The target is the FAS1 domain of DEHA2G15708g, a protein from the yeast Debaryomyces hansenii. The site spans several strands and their neighboring loops, mixing aromatic and aliphatic side chains with polar and charged ones.

Target sequence: QNLLQSILPQLQSITIFTGYIRDDPELAMKTADSKQSMIIIAPSDDSISSKLNNLKPWEFPNELTGNSDDDRIVSENLKNFLNGHVIVDFKDKFVTSNDEIIANLVNGKQVKIKQEGSDKFKISTGDKWIKVETVKQVDNGYIFVINDVL

Starting binder, a 120-residue nanobody: QVQLVESGGALVQPGGSLRLSCAASGFTSPPLFLSWYRQAPGKEREWVAAILVFADVPSYEDSVKGRFTISRDDARNTVYLQMNSLKPEDTAVYYCARTVVEGDKLKSYWGQGTQVTVSS

Backbone model:
């Protein structure tokens, strides 16, 4: 079986995001589930380094306080970051609205998809359209690599 | 050896209907997009309609919305374009395209085209 779990570590441009998935028990289990239908919209390592206004994914939206609660805050921030980049159970979740193809991310935000020409496909969570740089298709889903953060 | 073969193009009167077919053979992986394009004489090829296959969701170019319907039959490995209320502006060679994931890239395969002429 060719699953998300086995392919994610092979993509050298997304090693940071892959590490976050591996350390999240709920999402890690889904990547190994052959009955799952999951899309991972993975920000590249370069985009995580350069597109978050000098913050790390574990530093927002909840501010660190420097006390014993920081382990919980880090975990919550990373979970929120991951949930903003994943669609689960996607096979019946896409709809067309106002001529746009739309689905909900795990965090509840809407992502839009469009084809632009035969060799281009783009995604958006707002007004900015982001090119999907790399597509991997496996038995339990897709990985869409982007050079931006949603 | 992969192949896409369009059929169904014809001469029709304005207001008429046609159904185009695109039969695929030799493909080993499912497509990401199944699409129709058209090219009028002297113009660039333009996108008409597509299905995002894993979601089974169609989308349409504005000028054909409500008149054209893209569909597919997985058992026959065929994609269709039902064209109603045809106008002279719809005259073009129609091409189907199958966009697949090969390795980590998208690749599109094209049929030979089928001529649709809308004229009285």
């Amino acid at each position: 079986q060719n699953l998300l779990q086995s392919i994610l570590p092979q993509l050298q441009s997304i090693t940071i995001f892959t590490g976050y998935i591996r350390d999240d028990p709920e999402l890690a289990m889904k990547t190994a589930d052959s009955k799952q239908s999951m899309i991972i919209i993975a920000p590249s390592d370069d985009s995580i380094s350069s597109k978050l206004n000098n913050l790390k994914p574990w530093e927002f939206p909840n501010e660190l306080t420097g006390n014993s609660d920081d382990d919980r805050i880090v975990s919550e921030n990373l979970k929120n970051f991951l949930n903003g980049h994943v669609i689960v159970d996607f096979k019946d979740k896409f709809v067309t609205s106002n001529d746009e193809i739309i689905a909900n991310l795990v965090n509840g935000k809407q992502v839009k998809i469009k084809q632009e020409g035969s060799d281009k496909f783009k995604i958006s969570t707002g007004d900015k359209w982001i090119k999907v740089e790399t597509v991997k298709q496996v038995d339990n889903g897709y990985i869409f690599v982007i050079n931006d953060v949603l | 050896q992969v192949q896409l073969v369009e059929s169904g193009g014809a001469l029709v009167q304005p207001g008429g209907s046609l159904r185009l077919s695109c039969a695929a053979s030799g493909f080993t992986s499912p497509p990401l997009f199944l699409s129709w394009y058209r090219q009028a004489p002297g113009k660039e090829r333009e996108w008409v309609a597509a299905i995002l296959v894993f979601a089974d969701v169609p989308s349409y170019e504005d000028s054909v919305k409500g008149r054209f319907t893209i569909s597919r039959d997985d058992a026959r490995n065929t994609v269709y374009l039902q064209m109603n209320s045809l106008k002279p502006e719809d005259t073009a060679v129609y091409y189907c395209a199958r966009t697949v994931v090969e390795g980590d890239k998208l690749k599109s395969y094209w049929g030979q085209g089928t001529q649709v002429t809308v004229s009285s």

All structures and binding changes here come from computer predictions, not laboratory measurements. Residues are numbered sequentially along each chain, not by an antibody scheme. Every mutation is in the binder, and each design is built on and compared with the best so far, called the parent sequence.

## Design 1

Would F54L+V57A, both in CDR2, bind the target more weakly than the parent sequence, or more strongly?

Prediction: Probably neither; roughly equal. Binder F54 sits against a hydrophobic cluster of target I39, F90, F94, Y142 and F144. In a different pose, leucine keeps target F90 and Y142 and adds S37 and G141, while the smaller binder A57 loses target I101. The rearrangement may offset the lost packing. The parent sequence stays.

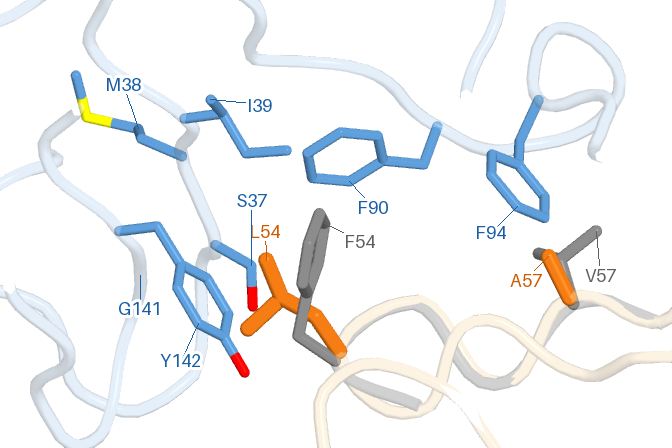
F54L+V57A near target F90, F94 and Y142, with the old binder overlaid on the new pose (old side chains gray, new orange, target residues blue). Here and below, any dashes link polar atoms that lie close in one sampled model; the description keeps to bonds found in a majority of the models.

## Design 2

Does F54M leave binding unchanged?

Prediction: Yes, essentially unchanged, and the mutation is not kept. Flexible methionine still reaches target I39, F90 and Y142. As the pose shifts, binder S29 and P30 gain hydrogen bonds to target Q137, perhaps balancing lost contacts with target Q115 and F121.

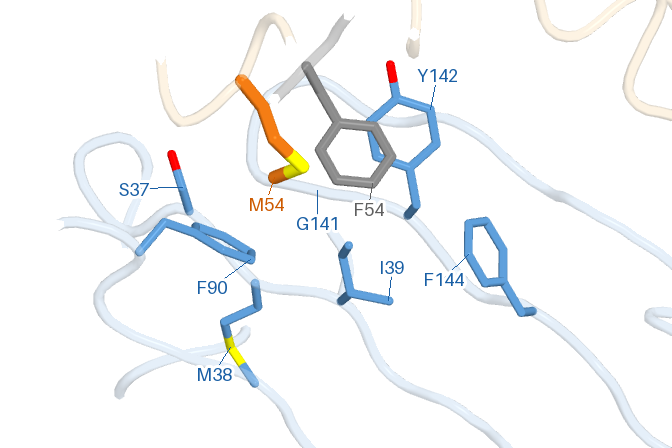
F54M beside target S37, I39, F90 and Y142.

## Design 3

Does F54I disrupt the binder's association with the target?

Prediction: Yes, association is weakened. Isoleucine touches only F90 and Y142 of the target's cluster. Since methionine is tolerated, the trouble may be isoleucine's short reach and its branch next to the backbone.

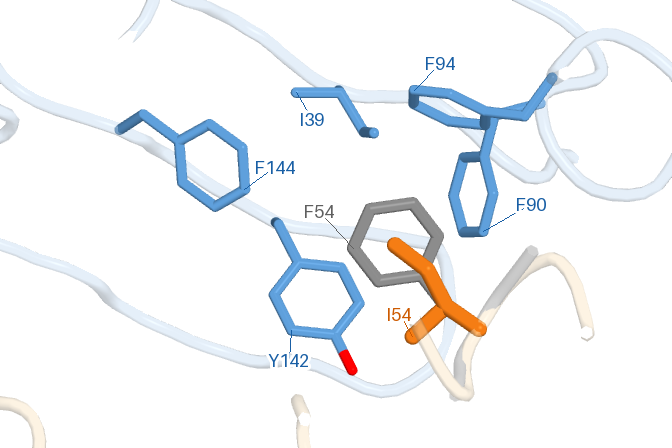
F54I with target I39, F90, F94, Y142 and F144.

## Design 4

Does F33V+V101I+D104L bind less well than the parent sequence?

Prediction: Yes, far less well. In the parent sequence, F33 in CDR1 lies against target Q115 and F121, while V101 and D104 in CDR3 meet the target strand from T134 to Q137. The variant cannot be placed reliably, and no single mutation can be blamed.

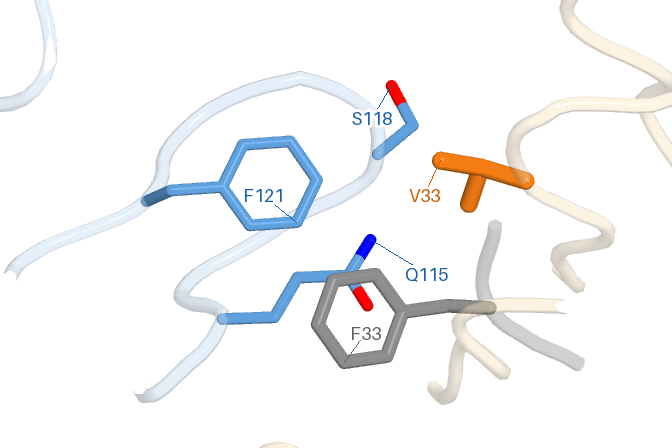
F33V with target Q115, S118 and F121.

## Design 5

Is L106I, in CDR3, positive, negative or null for affinity?

Prediction: Slightly positive, most likely. Isoleucine preserves leucine's packing against target F121 and V135 and also reaches D119, which may explain the small gain. L106I is carried forward.

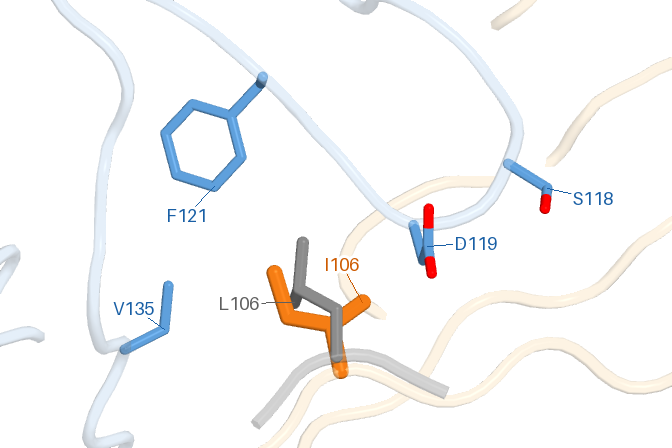
L106I among target D119, F121 and V135.

## Design 6

Would L52F+V57A+T99A bind more weakly than the parent sequence, or more strongly?

Prediction: Stronger, most likely. In CDR2, binder L52 touches target I101 and I113; the broader phenylalanine also covers K114, Q115 and F121. The two alanines give up contacts: position 57 loses most of its packing, and position 99 its hydrogen bond to the backbone of target S118. The ring is a plausible source of the gain, though this design does not isolate it. All three mutations are carried forward.

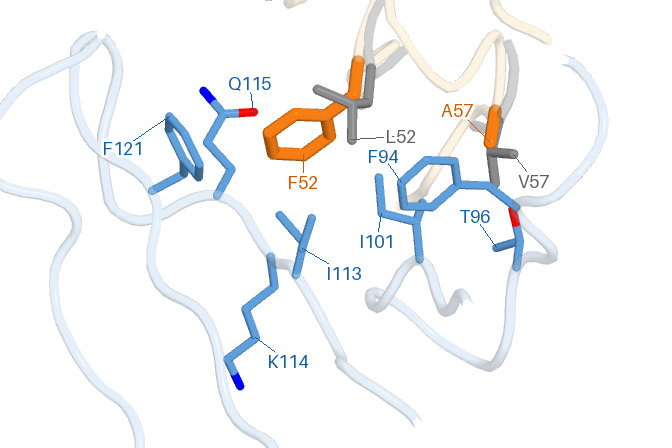
L52F+V57A near target F94, I101, I113, Q115 and F121.

## Design 7

Does A57W disrupt association with the target?

Prediction: Yes, severely. Binder A57 only grazes target T96 and I101, but light contact need not mean spare room. Tryptophan may be too bulky where alanine and valine fit, although its pose is too uncertain to confirm this.

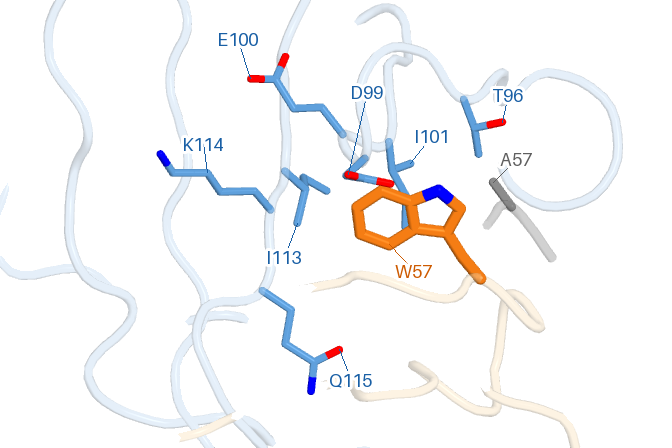
A57W with target T96, D99 and I101.

## Design 8

Does A55W+S108R leave binding unchanged?

Prediction: No, binding drops sharply. Binder A55 rests on target F94, and binder S108 hydrogen-bonds to the target loop at S118 and D119. Large replacements could crowd either spot, but no dependable pose emerges to show which.

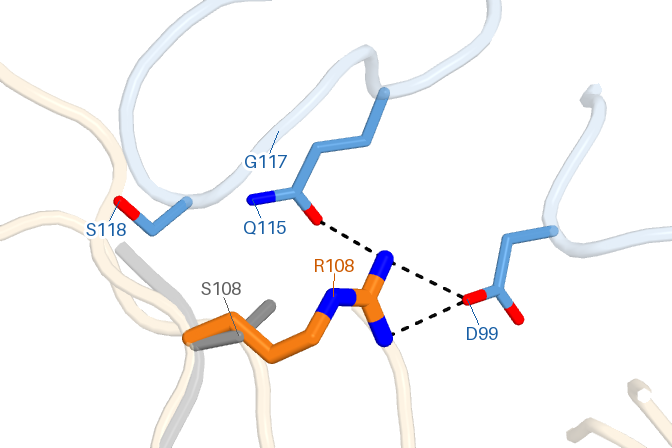
S108R with target Q115, G117 and S118, the old binder overlaid on the new pose.

## Design 9

Does I106Y bind less well than the parent sequence?

Prediction: No, about as well. Tyrosine keeps target D119 and V135, trades F121 for K120, and hydrogen-bonds to the backbone of target V132. Binder S108 meanwhile loses a hydrogen bond. Gains and losses seem to cancel, and I106 stays.

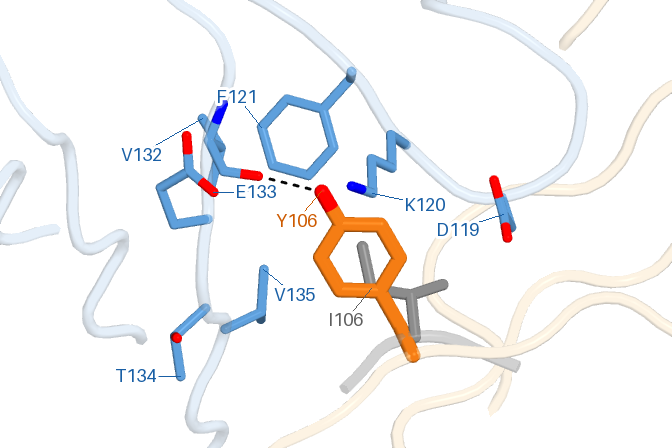
I106Y among target D119, K120, F121, V132 and V135.

## Design 10

Is F54V+A55F positive, negative or null for affinity?

Prediction: Negative, most likely. Valine reaches only target F90 and Y142, while the new binder F55 takes over target I39, F94, I101 and I113. Neither touches target F144, and binder L32 loses target F121 and Y142. Moving the ring along by one residue apparently cannot reproduce the original fit.

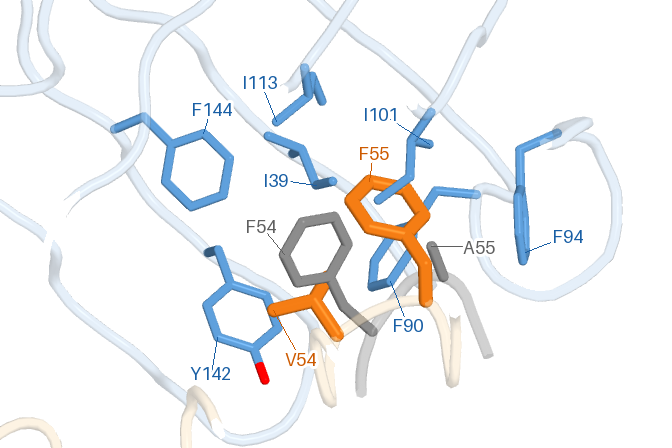
F54V+A55F beside target I39, F90, F94, Y142 and F144.

## Design 11

Would P30Q+F54I bind more weakly than the parent sequence, or more strongly?

Prediction: Weaker, most likely. Binder position 30, in CDR1, hardly meets target Q137 with either residue. Isoleucine at 54 gains target F90 but loses I39, I101, I113 and F144. Given its result alone in design 3, F54I is the likelier cause.

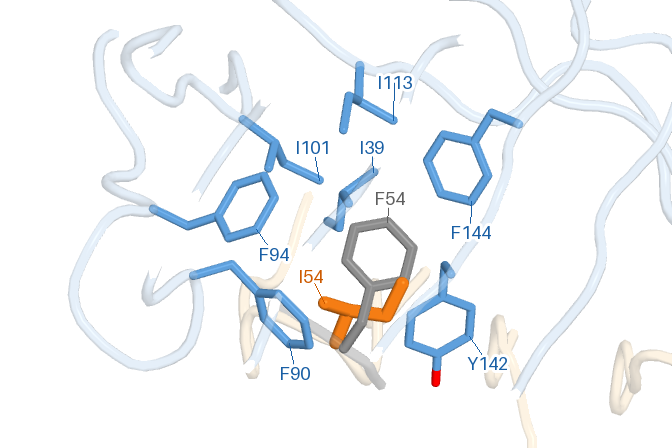
F54I with target I39, F90, F94, I101 and Y142.

## Design 12

Does F52D leave binding unchanged?

Prediction: No, binding falls steeply. The variant has no trustworthy pose. A short, charged aspartate is presumably a poor substitute for a ring lying against hydrophobic target I101, I113 and F121, because burying a charge there means shedding water with little in return.

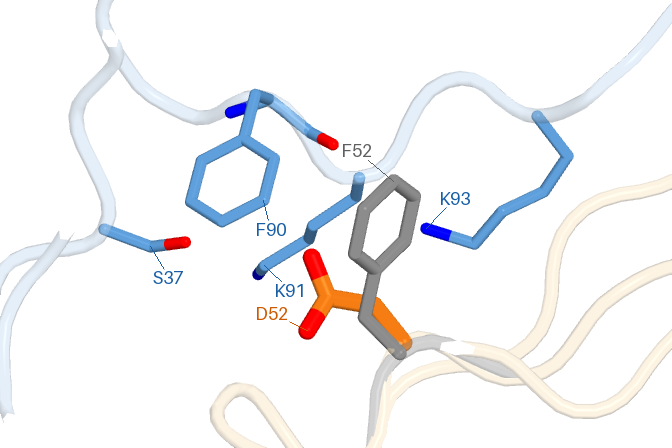
F52D with target F90, K91 and K93, the old binder overlaid on the new pose.

## Design 13

Does F54W disrupt association with the target?

Prediction: Yes, slightly. Tryptophan keeps most of phenylalanine's partners, exchanging target I101 for F121. However, binder D56 and D62 now lie near target D92 and D99, respectively. Accommodating the larger ring may cost some repulsion between these negative charges.

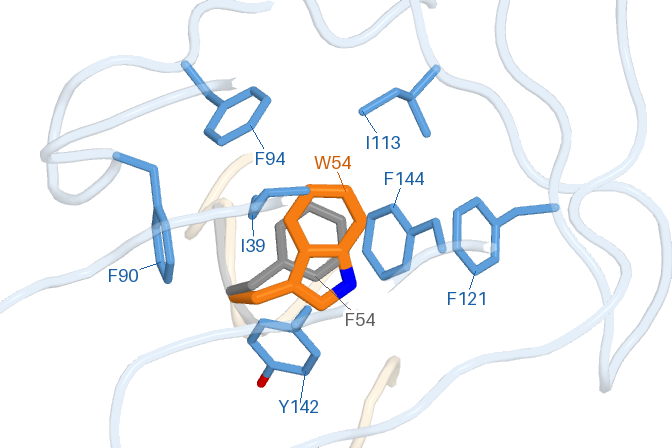
F54W among target I39, F94, F121, Y142 and F144.

## Design 14

Does F52G+A55E bind less well than the parent sequence?

Prediction: Yes, far less well. Glycine removes the ring that spans target I101, I113 and F121, and glutamate introduces a charge where alanine meets target F94. Either could be costly, and the modelled complex is too uncertain to separate them.

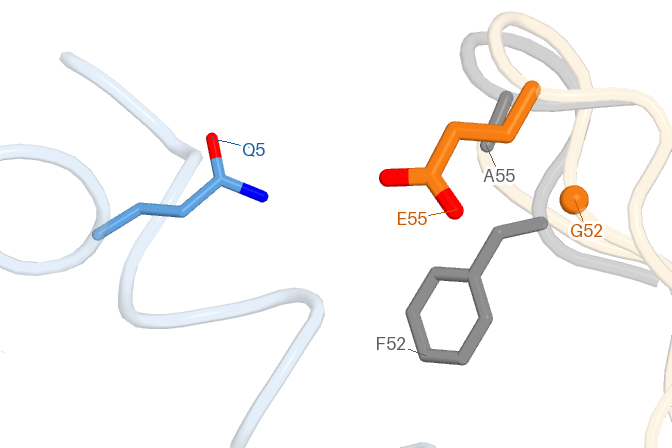
F52G+A55E with target Q5, the old binder overlaid on the new pose.

## Design 15

Is P30D+I106L positive, negative or null for affinity?

Prediction: Positive, most likely. Like proline, binder D30 only brushes target Q137. The restored leucine keeps target D119 and F121 but lets go of V135. Elsewhere, binder D104 gains a backbone hydrogen bond with target V135, and binder F33 regains target F121.

These indirect changes may help, but the mutated residues' own contacts do not explain the result, particularly as isoleucine was slightly favored in design 5. Both mutations are carried forward, with neither credited alone.

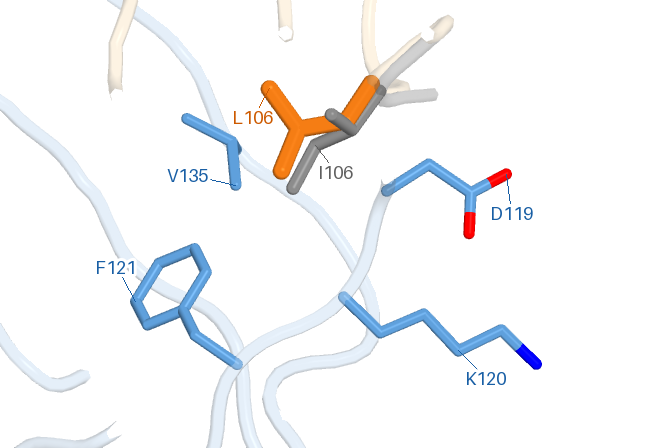
I106L beside target D119, K120, F121 and V135.

## Design 16

Would L106H bind more weakly than the parent sequence, or more strongly?

Prediction: Much weaker, most likely. Histidine loses target F121 and only skims D119, V132 and V135, while binder D104 loses target T134. This polar ring probably lacks the hydrophobic surface that leucine, isoleucine and tyrosine offer for packing.

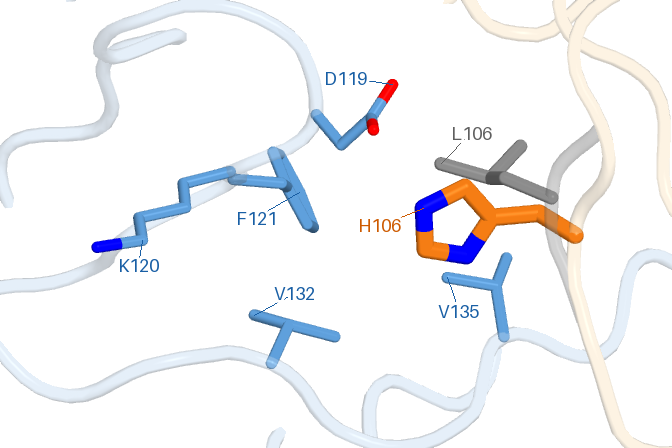
L106H with target D119, F121, V132 and V135.

## Design 17

Does F33V+K105I leave binding unchanged?

Prediction: No, binding goes down. Valine keeps target Q115 and F121 but no longer reaches S118 and D119. Binder position 105 makes little contact before or after. The lost loop packing is a reasonable suspect, though removing lysine's charge could also matter.

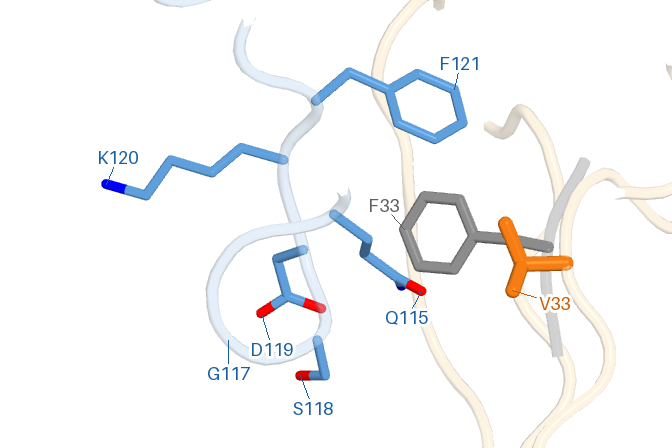
F33V near target Q115, S118, D119 and F121.

## Design 18

Does F52L disrupt association with the target?

Prediction: Yes, association is weakened. Leucine keeps target I101 and picks up F94, but loses I113, K114, Q115 and F121. This reversal isolates one mutation from design 6 and supports the idea that the ring's broad coverage matters.

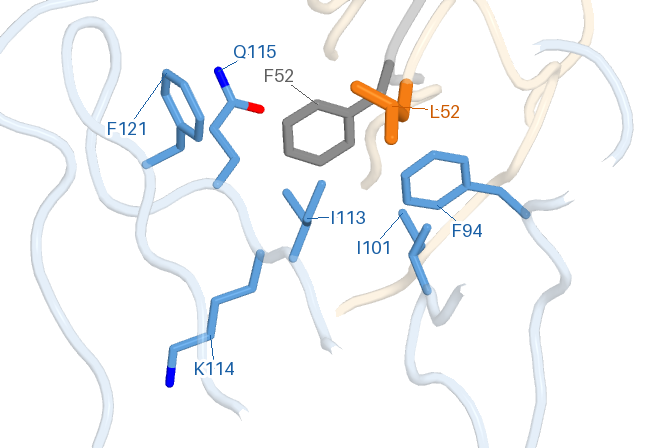
F52L among target F94, I101, I113, Q115 and F121.

## What does this target want from a binder?

The best overall is design 15, predicted to bind far better than the starting nanobody. It carries P30D+L52F+V57A+T99A, with position 106 back at leucine.

Final sequence: QVQLVESGGALVQPGGSLRLSCAASGFTSDPLFLSWYRQAPGKEREWVAAIFVFADAPSYEDSVKGRFTISRDDARNTVYLQMNSLKPEDTAVYYCARAVVEGDKLKSYWGQGTQVTVSS

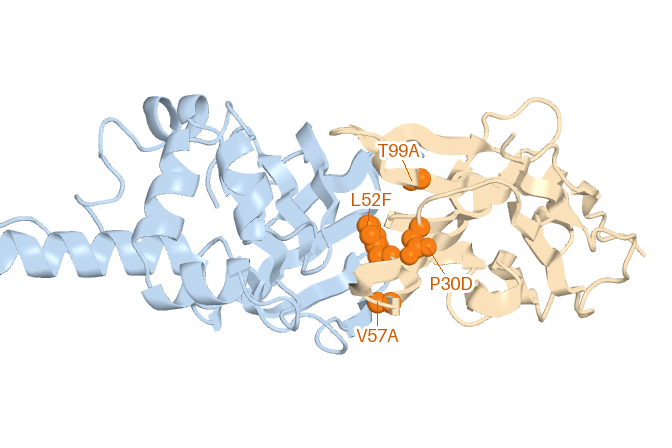
The final complex, with the target pale blue, the binder pale orange and side chains that differ from the start as orange spheres.

The predictions favor two phenylalanines in CDR2: F52 across target I101, I113, Q115 and F121, and F54 against target I39, F90, F94, Y142 and F144. Position 54 tolerates methionine, or leucine alongside V57A, with a changed pose. Tryptophan is slightly worse there, and designs with isoleucine or valine are plainly worse.

Around this core, the favored binder keeps small residues at 55 and 57, and leucine, isoleucine or tyrosine at 106. Its F33 and S108 engage the target's S118 loop, and the backbone of its D104 pairs with target V135, though these three were only changed alongside other mutations.

The predictions argue against shrinking or charging position 52, tryptophan at 57, histidine at 106, and enlarging 55 and 108 together.